The target is the C-terminal domain of glutathione S-transferase MdpJ from Emericella nidulans.

Target sequence: DERSSLRILQWMSFANSDLFPAVGGVFLPRIGQRQIIQQDDGDSLRAMLQRCKYLDEHLKRSRYLVGESITIADFFAASLLMGAFAAFRRSMQERFGALCSWYDGVLEIGWFKKVAGGVPDLGL

Starting nanobody, numbered sequentially: QVQLVESGGGSVQAGGSLRLSCAASGNIDPLFTMGWFRQGPGKEREGVASIGWYNGKTYYTDSVKGRFTISQDNAKNTIYLQMNSLKPEDTAMYFCAGIFGIPENPLDPSEYDYWGRGTQVTVSS

Here is the predicted structure of the unmutated complex.
Amino acid sequence: DERSSLRILQWMSFANSDLFPAVGGVFLPRIGQRQIIQQDDGDSLRAMLQRCKYLDEHLKRSRYLVGESITIADFFAASLLMGAFAAFRRSMQERFGALCSWYDGVLEIGWFKKVAGGVPDLGL
Amino acid sequence: QVQLVESGGGSVQAGGSLRLSCAASGNIDPLFTMGWFRQGPGKEREGVASIGWYNGKTYYTDSVKGRFTISQDNAKNTIYLQMNSLKPEDTAMYFCAGIFGIPENPLDPSEYDYWGRGTQVTVSS
Repeated sequence: DERSSLRILQWMSFANSDLFPAVGGVFLPRIGQRQIIQQDDGDSLRAMLQRCKYLDEHLKRSRYLVGESITIADFFAASLLMGAFAAFRRSMQERFGALCSWYDGVLEIGWFKKVAGGVPDLGL
Repeated sequence: QVQLVESGGGSVQAGGSLRLSCAASGNIDPLFTMGWFRQGPGKEREGVASIGWYNGKTYYTDSVKGRFTISQDNAKNTIYLQMNSLKPEDTAMYFCAGIFGIPENPLDPSEYDYWGRGTQVTVSS
């Protein structure tokens, strides 16, 4: 319905405009073989962790980003967090319990659909 | 379930050197931040040096800059403190501390969750 569509759009906007740049700031130098430059800059890491905290607090009160049903917003946000969970799983578990539970659940659904031949096309 | 074990303390004359080690055991990752703290007799615990695992960024209290060097060995989950040109005022119990994440003030002991038992450093004139 209209309210659910607006909430989906809001979370897609958060993922694209807030989460993606923060995660990119952390991992693009590392993935692109750039050396980690010693500068007064935990800024990218702090930004990523702040967005993870925001998501974690929301997910304490909501099963998925929009509500009780998984949407494209969940898959997009989870895909952006794959690097963080791969690199910092222990820190994520220590600090963001609800986010971890949500992430594992979203990936399990996505993996099942991929194995069964039905992974949604998110245009990523 | 993280444990921190310090080693390398001892007695040395002023001008001498010591190297402290701290091994972290347990399930940690590159966001674990570790540092060295010290507490002299009758004084509050103060930050000496810290290092972020992910970015290698180091911080030092002013009184040790140029004399102490913090470093890390990621393969061993260990940090080191090379202490050169030691002075009697460096005498203290030295503690290793750690936290998952990035502290806002890396030299503030109140931001760290995991602590070792400490190792004594005594510098005589």

All structures and binding changes here are computed predictions, unconfirmed by measurement.

Round 1. Binder Leu31 and Tyr54 touch target Leu45 and Phe88, Ile102 meets target Arg46, and Tyr114 hydrogen-bonds to target Glu94. L31Y + Y54W + I102S + Y114L: keep or toss?

Result: Toss; predicted binding worsens sharply. No reliable pose emerges. Bulkier rings may crowd the interface, but all four substitutions are suspects.

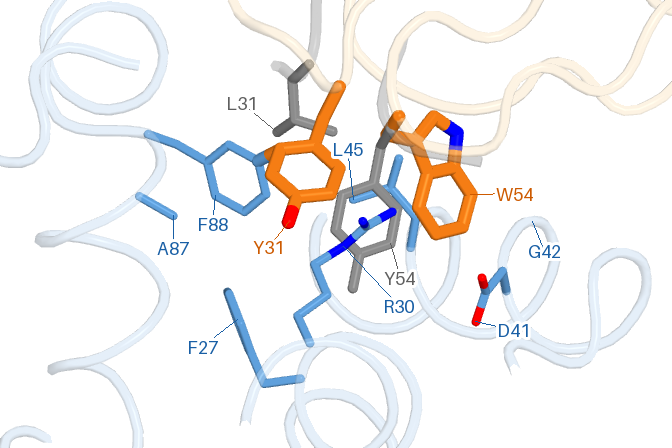
Y54W and L31Y near target Arg30, Leu45 and Phe88, with old side chains gray, new ones orange and target residues blue. The close-ups each come from a single predicted structure, whose polar contacts are dashed; some don't hold up in repeat predictions, and the text doesn't count them.

Round 2. Binder Phe100, in CDR3, rests against target Arg90, Ser91 and Glu94; Tyr59 has no lasting contact. If the baseline acquires Y59L + F100L, which way would binding move?

Result: Far downward, most likely. The placement is uncertain, perhaps because leucine cannot replace the ring's broad face.

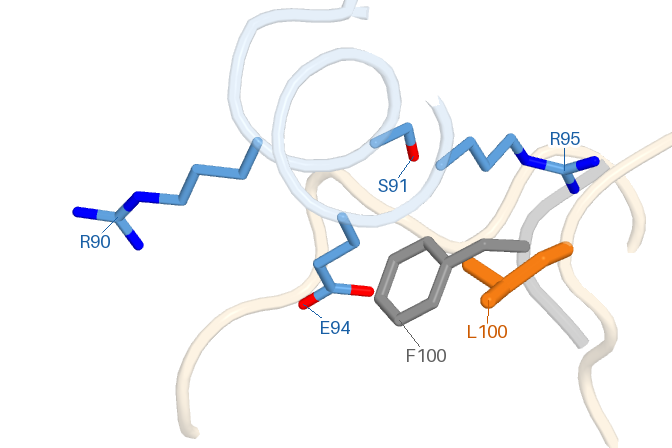
F100L beside target Arg90, Ser91 and Glu94.

Round 3. In CDR2, binder Asn55 grazes target Asp41, and Lys57 grazes target Gln38 and Asp40. Should I prioritize N55Q + K57R?

Result: Yes; predicted binding rises, making this the baseline. Arg57 forms a salt bridge with target Asp40, plausibly outweighing Tyr54's lost hydrogen bond to the target Val26 backbone. Gln55 makes only light contacts.

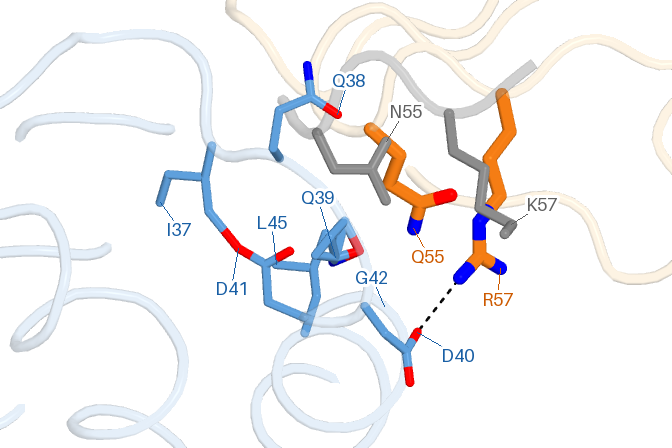
K57R and N55Q near target Gln38, Asp40 and Asp41.

Round 4. Binder Tyr54 now touches target Leu45 and Phe88; Ile102 touches target Leu45, Arg46 and Leu49. Where does affinity move with Y54F + I102L?

Result: Upward, by prediction, and both carry forward. Phe54 also reaches target Val26 and Arg30, while Leu102 keeps the same partners. Shedding an unpaired hydroxyl may suit this largely hydrophobic patch, although binder Tyr114 loses its bond to target Glu94.

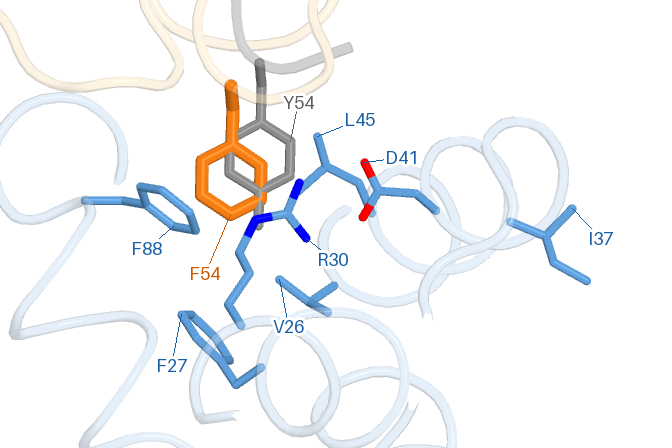
Y54F among target Val26, Arg30, Leu45 and Phe88.

Round 5. Binder Asn27 makes a backbone hydrogen bond with target Arg90, and Leu31 contacts target Leu45, Leu49, Phe88 and Ser91. Gly101 skims target Ser91; Pro106 has no regular partner. N27D + L31G + G101F + P106G: keep or toss?

Result: Keep all four; modelled binding improves. Asp27 adds a salt bridge to target Arg90. Phe101 nestles among target Leu49, Phe88, Ser91, Met92, Arg95 and Phe96, apparently using space that Leu31 vacates. The credit cannot be divided.

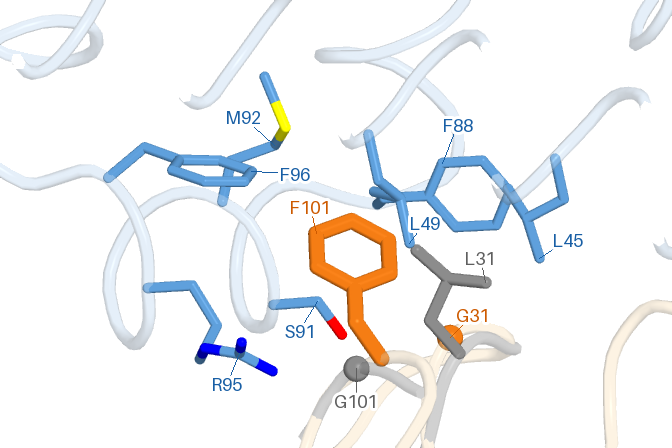
G101F and L31G near target Leu49, Phe88, Met92 and Phe96.

Round 6. In CDR1, binder Asp29 hydrogen-bonds to target Ser91 and the Arg90 and Ser91 backbone, while Pro30 touches target Phe88. Binder Pro103 and Glu104 engage target Arg46. If the baseline acquires D29N + P30D + P103Y + E104S, which way would binding move?

Result: Steeply downward, most likely, with no dependable pose. Asparagine may accept those hydrogen bonds less well, and Ser104 cannot keep glutamate's salt bridge.

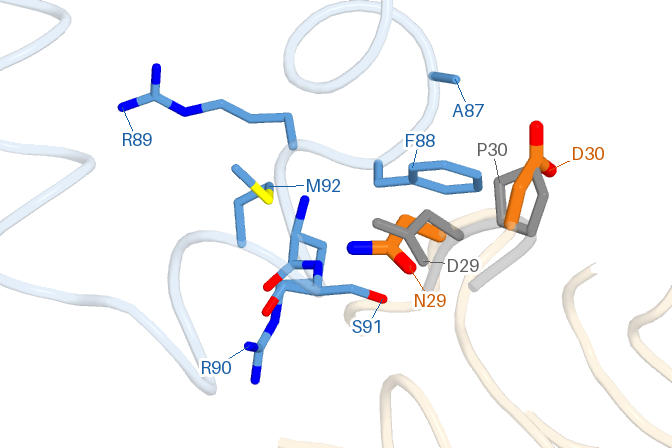
D29N and P30D, overlaid on the baseline pose, near target Phe88, Arg90 and Ser91.

Round 7. Binder Asp29 and Phe100 both contact target Arg90 and Ser91. Should I prioritize D29Q + F100R?

Result: No; predicted binding falls heavily. The model cannot place the binder convincingly. Glutamine may overshoot aspartate's bonding position, and Arg100 would bring positive charge near target arginines.

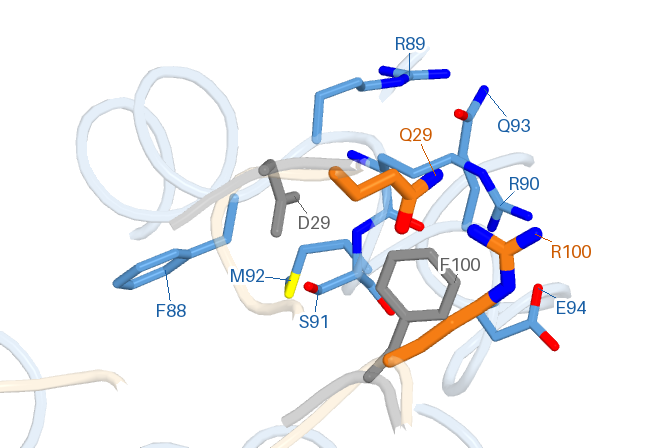
D29Q and F100R, overlaid on the baseline pose, near target Arg90, Ser91 and Glu94.

Round 8. Binder Asp27 and Phe100 engage target Arg90, while Pro30 and Phe101 touch target Phe88. Where does affinity move with D27Y + P30F + F100E + F101Q?

Result: Far downward in the prediction, and the pose is unresolved. Giving up a salt bridge and two interface rings is probably too costly.

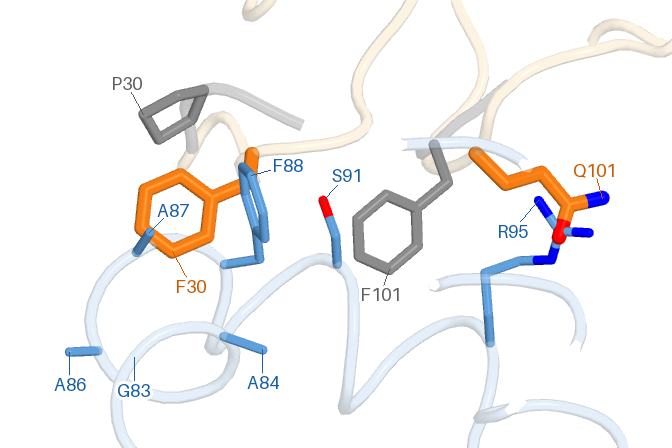
P30F and F101Q, overlaid on the baseline pose, near target Ala87, Phe88 and Arg95.

Round 9. Binder Phe100 lies along target Arg90, Ser91 and Glu94; Leu102 spans target Leu45, Arg46 and Leu49. F100Y + L102V: keep or toss?

Result: Toss; computed binding worsens greatly. Tyr100 retains its contacts and adds a hydrogen bond to target Arg90, but Asp27 loses its backbone bond there. The shorter Val102 misses target Leu49. Either loss could matter.

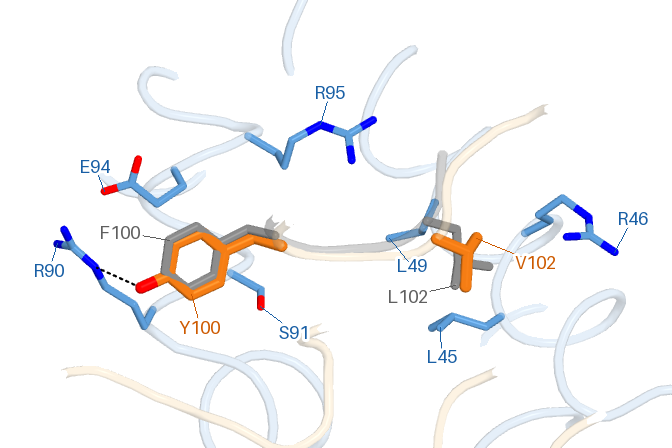
F100Y and L102V near target Leu45, Leu49, Arg90 and Glu94.

Round 10. Binder Asp27 and Asp29 hold target Arg90, Phe32 brushes target Ser91, and Gln55 meets target Asp41 and Leu45. If the baseline acquires D27N + D29T + F32W + Q55M, which way would binding move?

Result: Sharply downward, most likely. No trustworthy pose appears, possibly because both carboxylates near target Arg90 are gone.

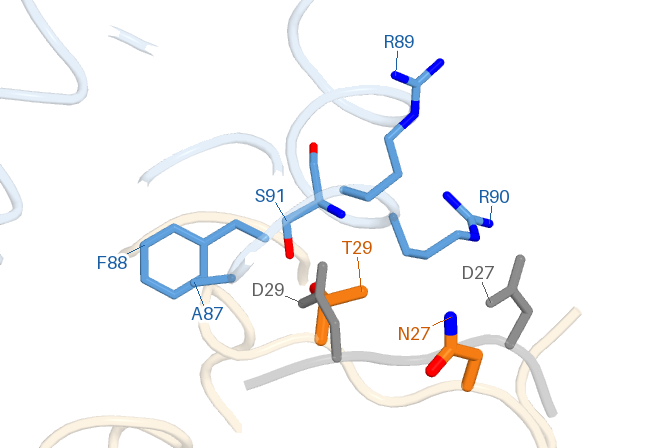
D29T and D27N, overlaid on the baseline pose, near target Arg90 and Ser91.

Round 11. Binder Phe32 lightly touches target Ser91, while Phe101 sits among target Leu49, Phe88, Met92 and Phe96. Should I prioritize F32I + F101K?

Result: No; expected binding falls steeply, and the placement becomes doubtful. Burying lysine's charge in a greasy pocket beside target Arg95 is a likely cause.

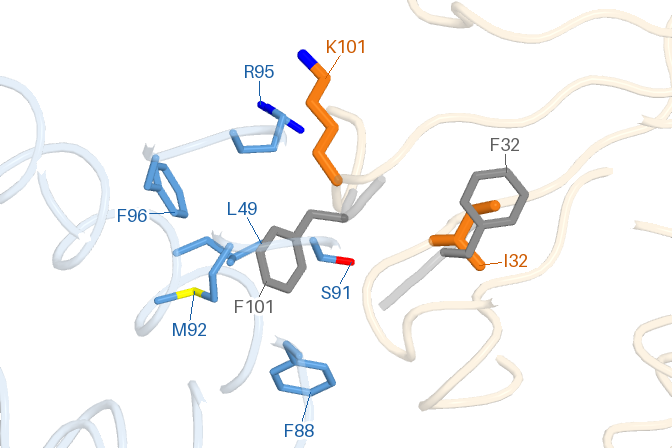
F101K and F32I, overlaid on the baseline pose, near target Phe88, Met92 and Arg95.

Round 12. Binder Pro30 touches target Phe88; Leu102 touches target Leu45, Arg46 and Leu49. Where does affinity move with P30Y + L102I?

Result: Far downward, by prediction. Tyr30 still meets target Phe88, but Ile102 misses target Leu49, and Phe101 loses target Phe96. Isoleucine reached Leu49 in an earlier baseline, so its fit may depend on its neighbours. Losing proline could also loosen CDR1.

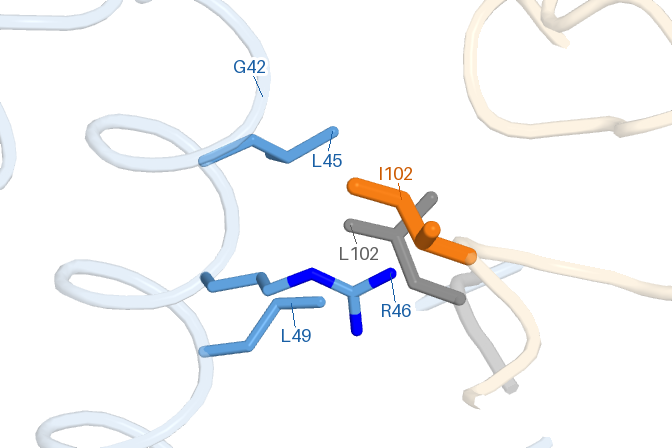
L102I beside target Leu45, Arg46 and Leu49.

Round 13. Binder Asp29 and Phe100 flank target Ser91. Gly31 skims target Phe88, and Arg57 now only grazes target Gln38 and Gln39. D29E + G31D + R57K + F100A: keep or toss?

Result: Toss; predicted binding worsens drastically, leaving no credible pose. Glutamate preserves charge but may be too long, and alanine removes the ring entirely.

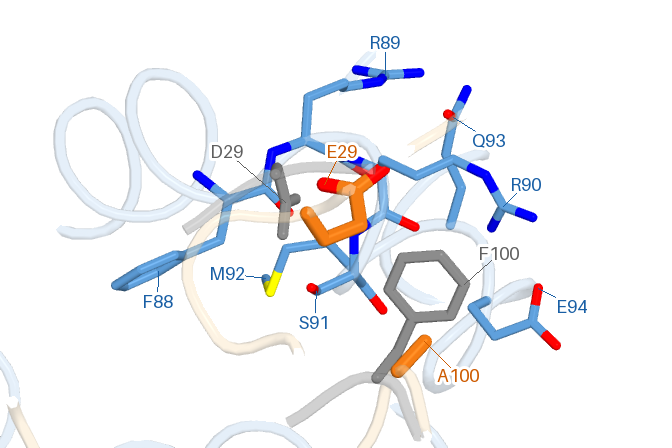
D29E and F100A, overlaid on the baseline pose, near target Arg90, Ser91 and Glu94.

Round 14. Binder Gln55 touches target Asp41 and Leu45; Gly52, Tyr59 and Asp108 have no consistent target partners. If the baseline acquires G52R + Q55D + Y59L + D108R, which way would binding move?

Result: Upward, most likely, and all four carry forward. Arg52 forms a salt bridge with target Asp43, which may outweigh like-charge encounters of Arg52 with target Arg46 and Asp55 with target Asp43. Leu59 and Arg108 stay clear of the target. Tolerance of Y59L here points toward F100L as the problem in round 2.

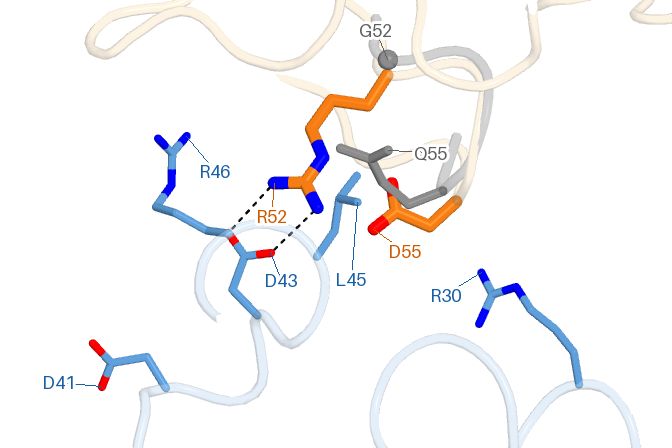
Q55D and G52R near target Asp41, Asp43 and Arg46.

Round 15. Binder Asp27 pairs with target Arg90, and Phe100 covers target Arg90, Ser91 and Glu94. Should I prioritize D27N + F100D?

Result: No; modelled binding falls sharply, with no clear pose. Asn27 cannot form the salt bridge, and Asp100 would swap a ring for negative charge near target Glu94.

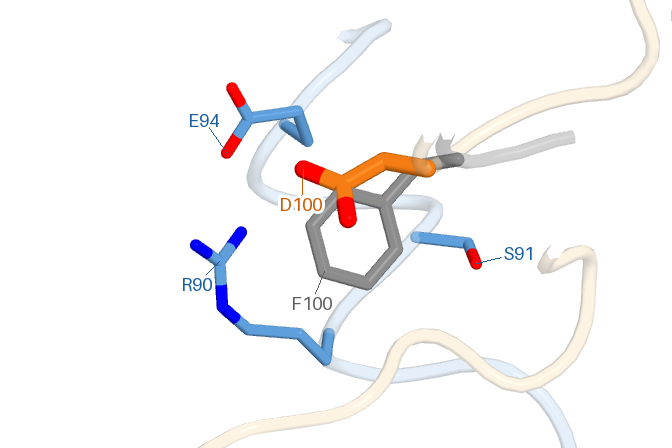
F100D, overlaid on the baseline pose, beside target Arg90, Ser91 and Glu94.

Round 16. Binder Ile28 has no stable target contact, Asp29 bonds to target Arg90 and Ser91, Gly31 skims target Phe88, and Phe54 contacts target Val26, Arg30, Leu45 and Phe88. Where does affinity move with I28W + D29Q + G31L + F54M?

Result: Far downward in the model, with the pose in doubt. Asp29's bonds are again at risk, and a restored Leu31 may collide with Phe101.

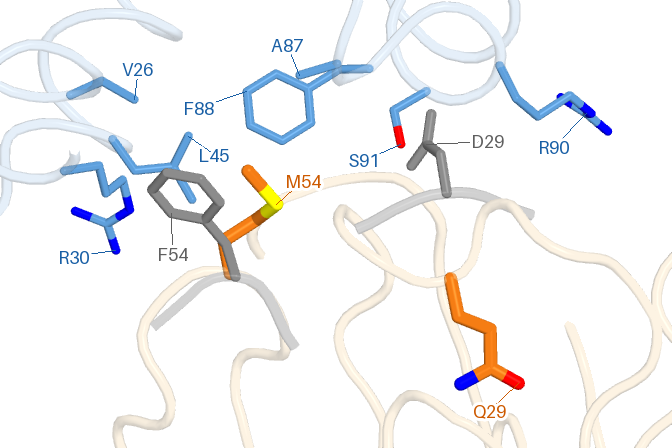
F54M and D29Q, overlaid on the baseline pose, near target Val26, Phe88 and Arg90.

The best design is the round 14 baseline, which accumulates rounds 3, 4, 5 and 14. It is predicted to bind far better than the start, with a confidently modelled interface.

Final sequence: QVQLVESGGGSVQAGGSLRLSCAASGDIDPGFTMGWFRQGPGKEREGVASIRWFDGRTLYTDSVKGRFTISQDNAKNTIYLQMNSLKPEDTAMYFCAGIFFLPENGLRPSEYDYWGRGTQVTVSS

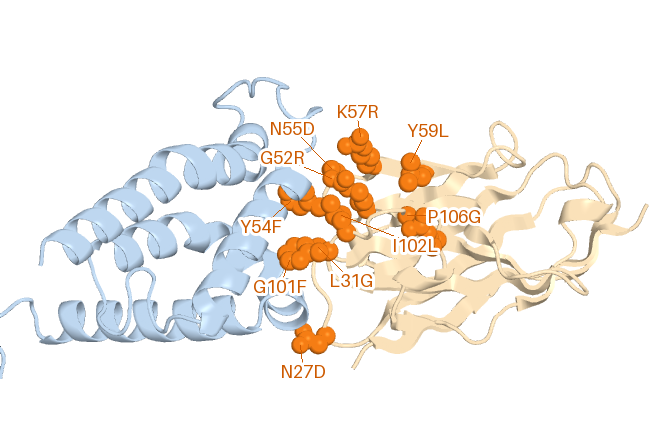
The final complex, with the target pale blue, the binder pale orange and side chains that differ from the start as orange spheres.

The predictions favor a hydrophobic core on the binder: Phe54 against target Val26, Leu45 and Phe88, Phe101 in the pocket around target Met92 and Phe96 with a small residue at binder position 31, and Leu102 reaching target Leu49. Around it, they favor binder Asp27 for target Arg90, a short Asp29 for the target backbone at Arg90 and Ser91, Phe100 across those same residues, and Arg52 for target Asp43.

They disfavor replacing binder Asp29 or Phe100, even conservatively, putting polar side chains at 101, using valine or isoleucine at 102 in the later baseline, and replacing Pro30. Because every substitution came with others, these preferences remain inferences.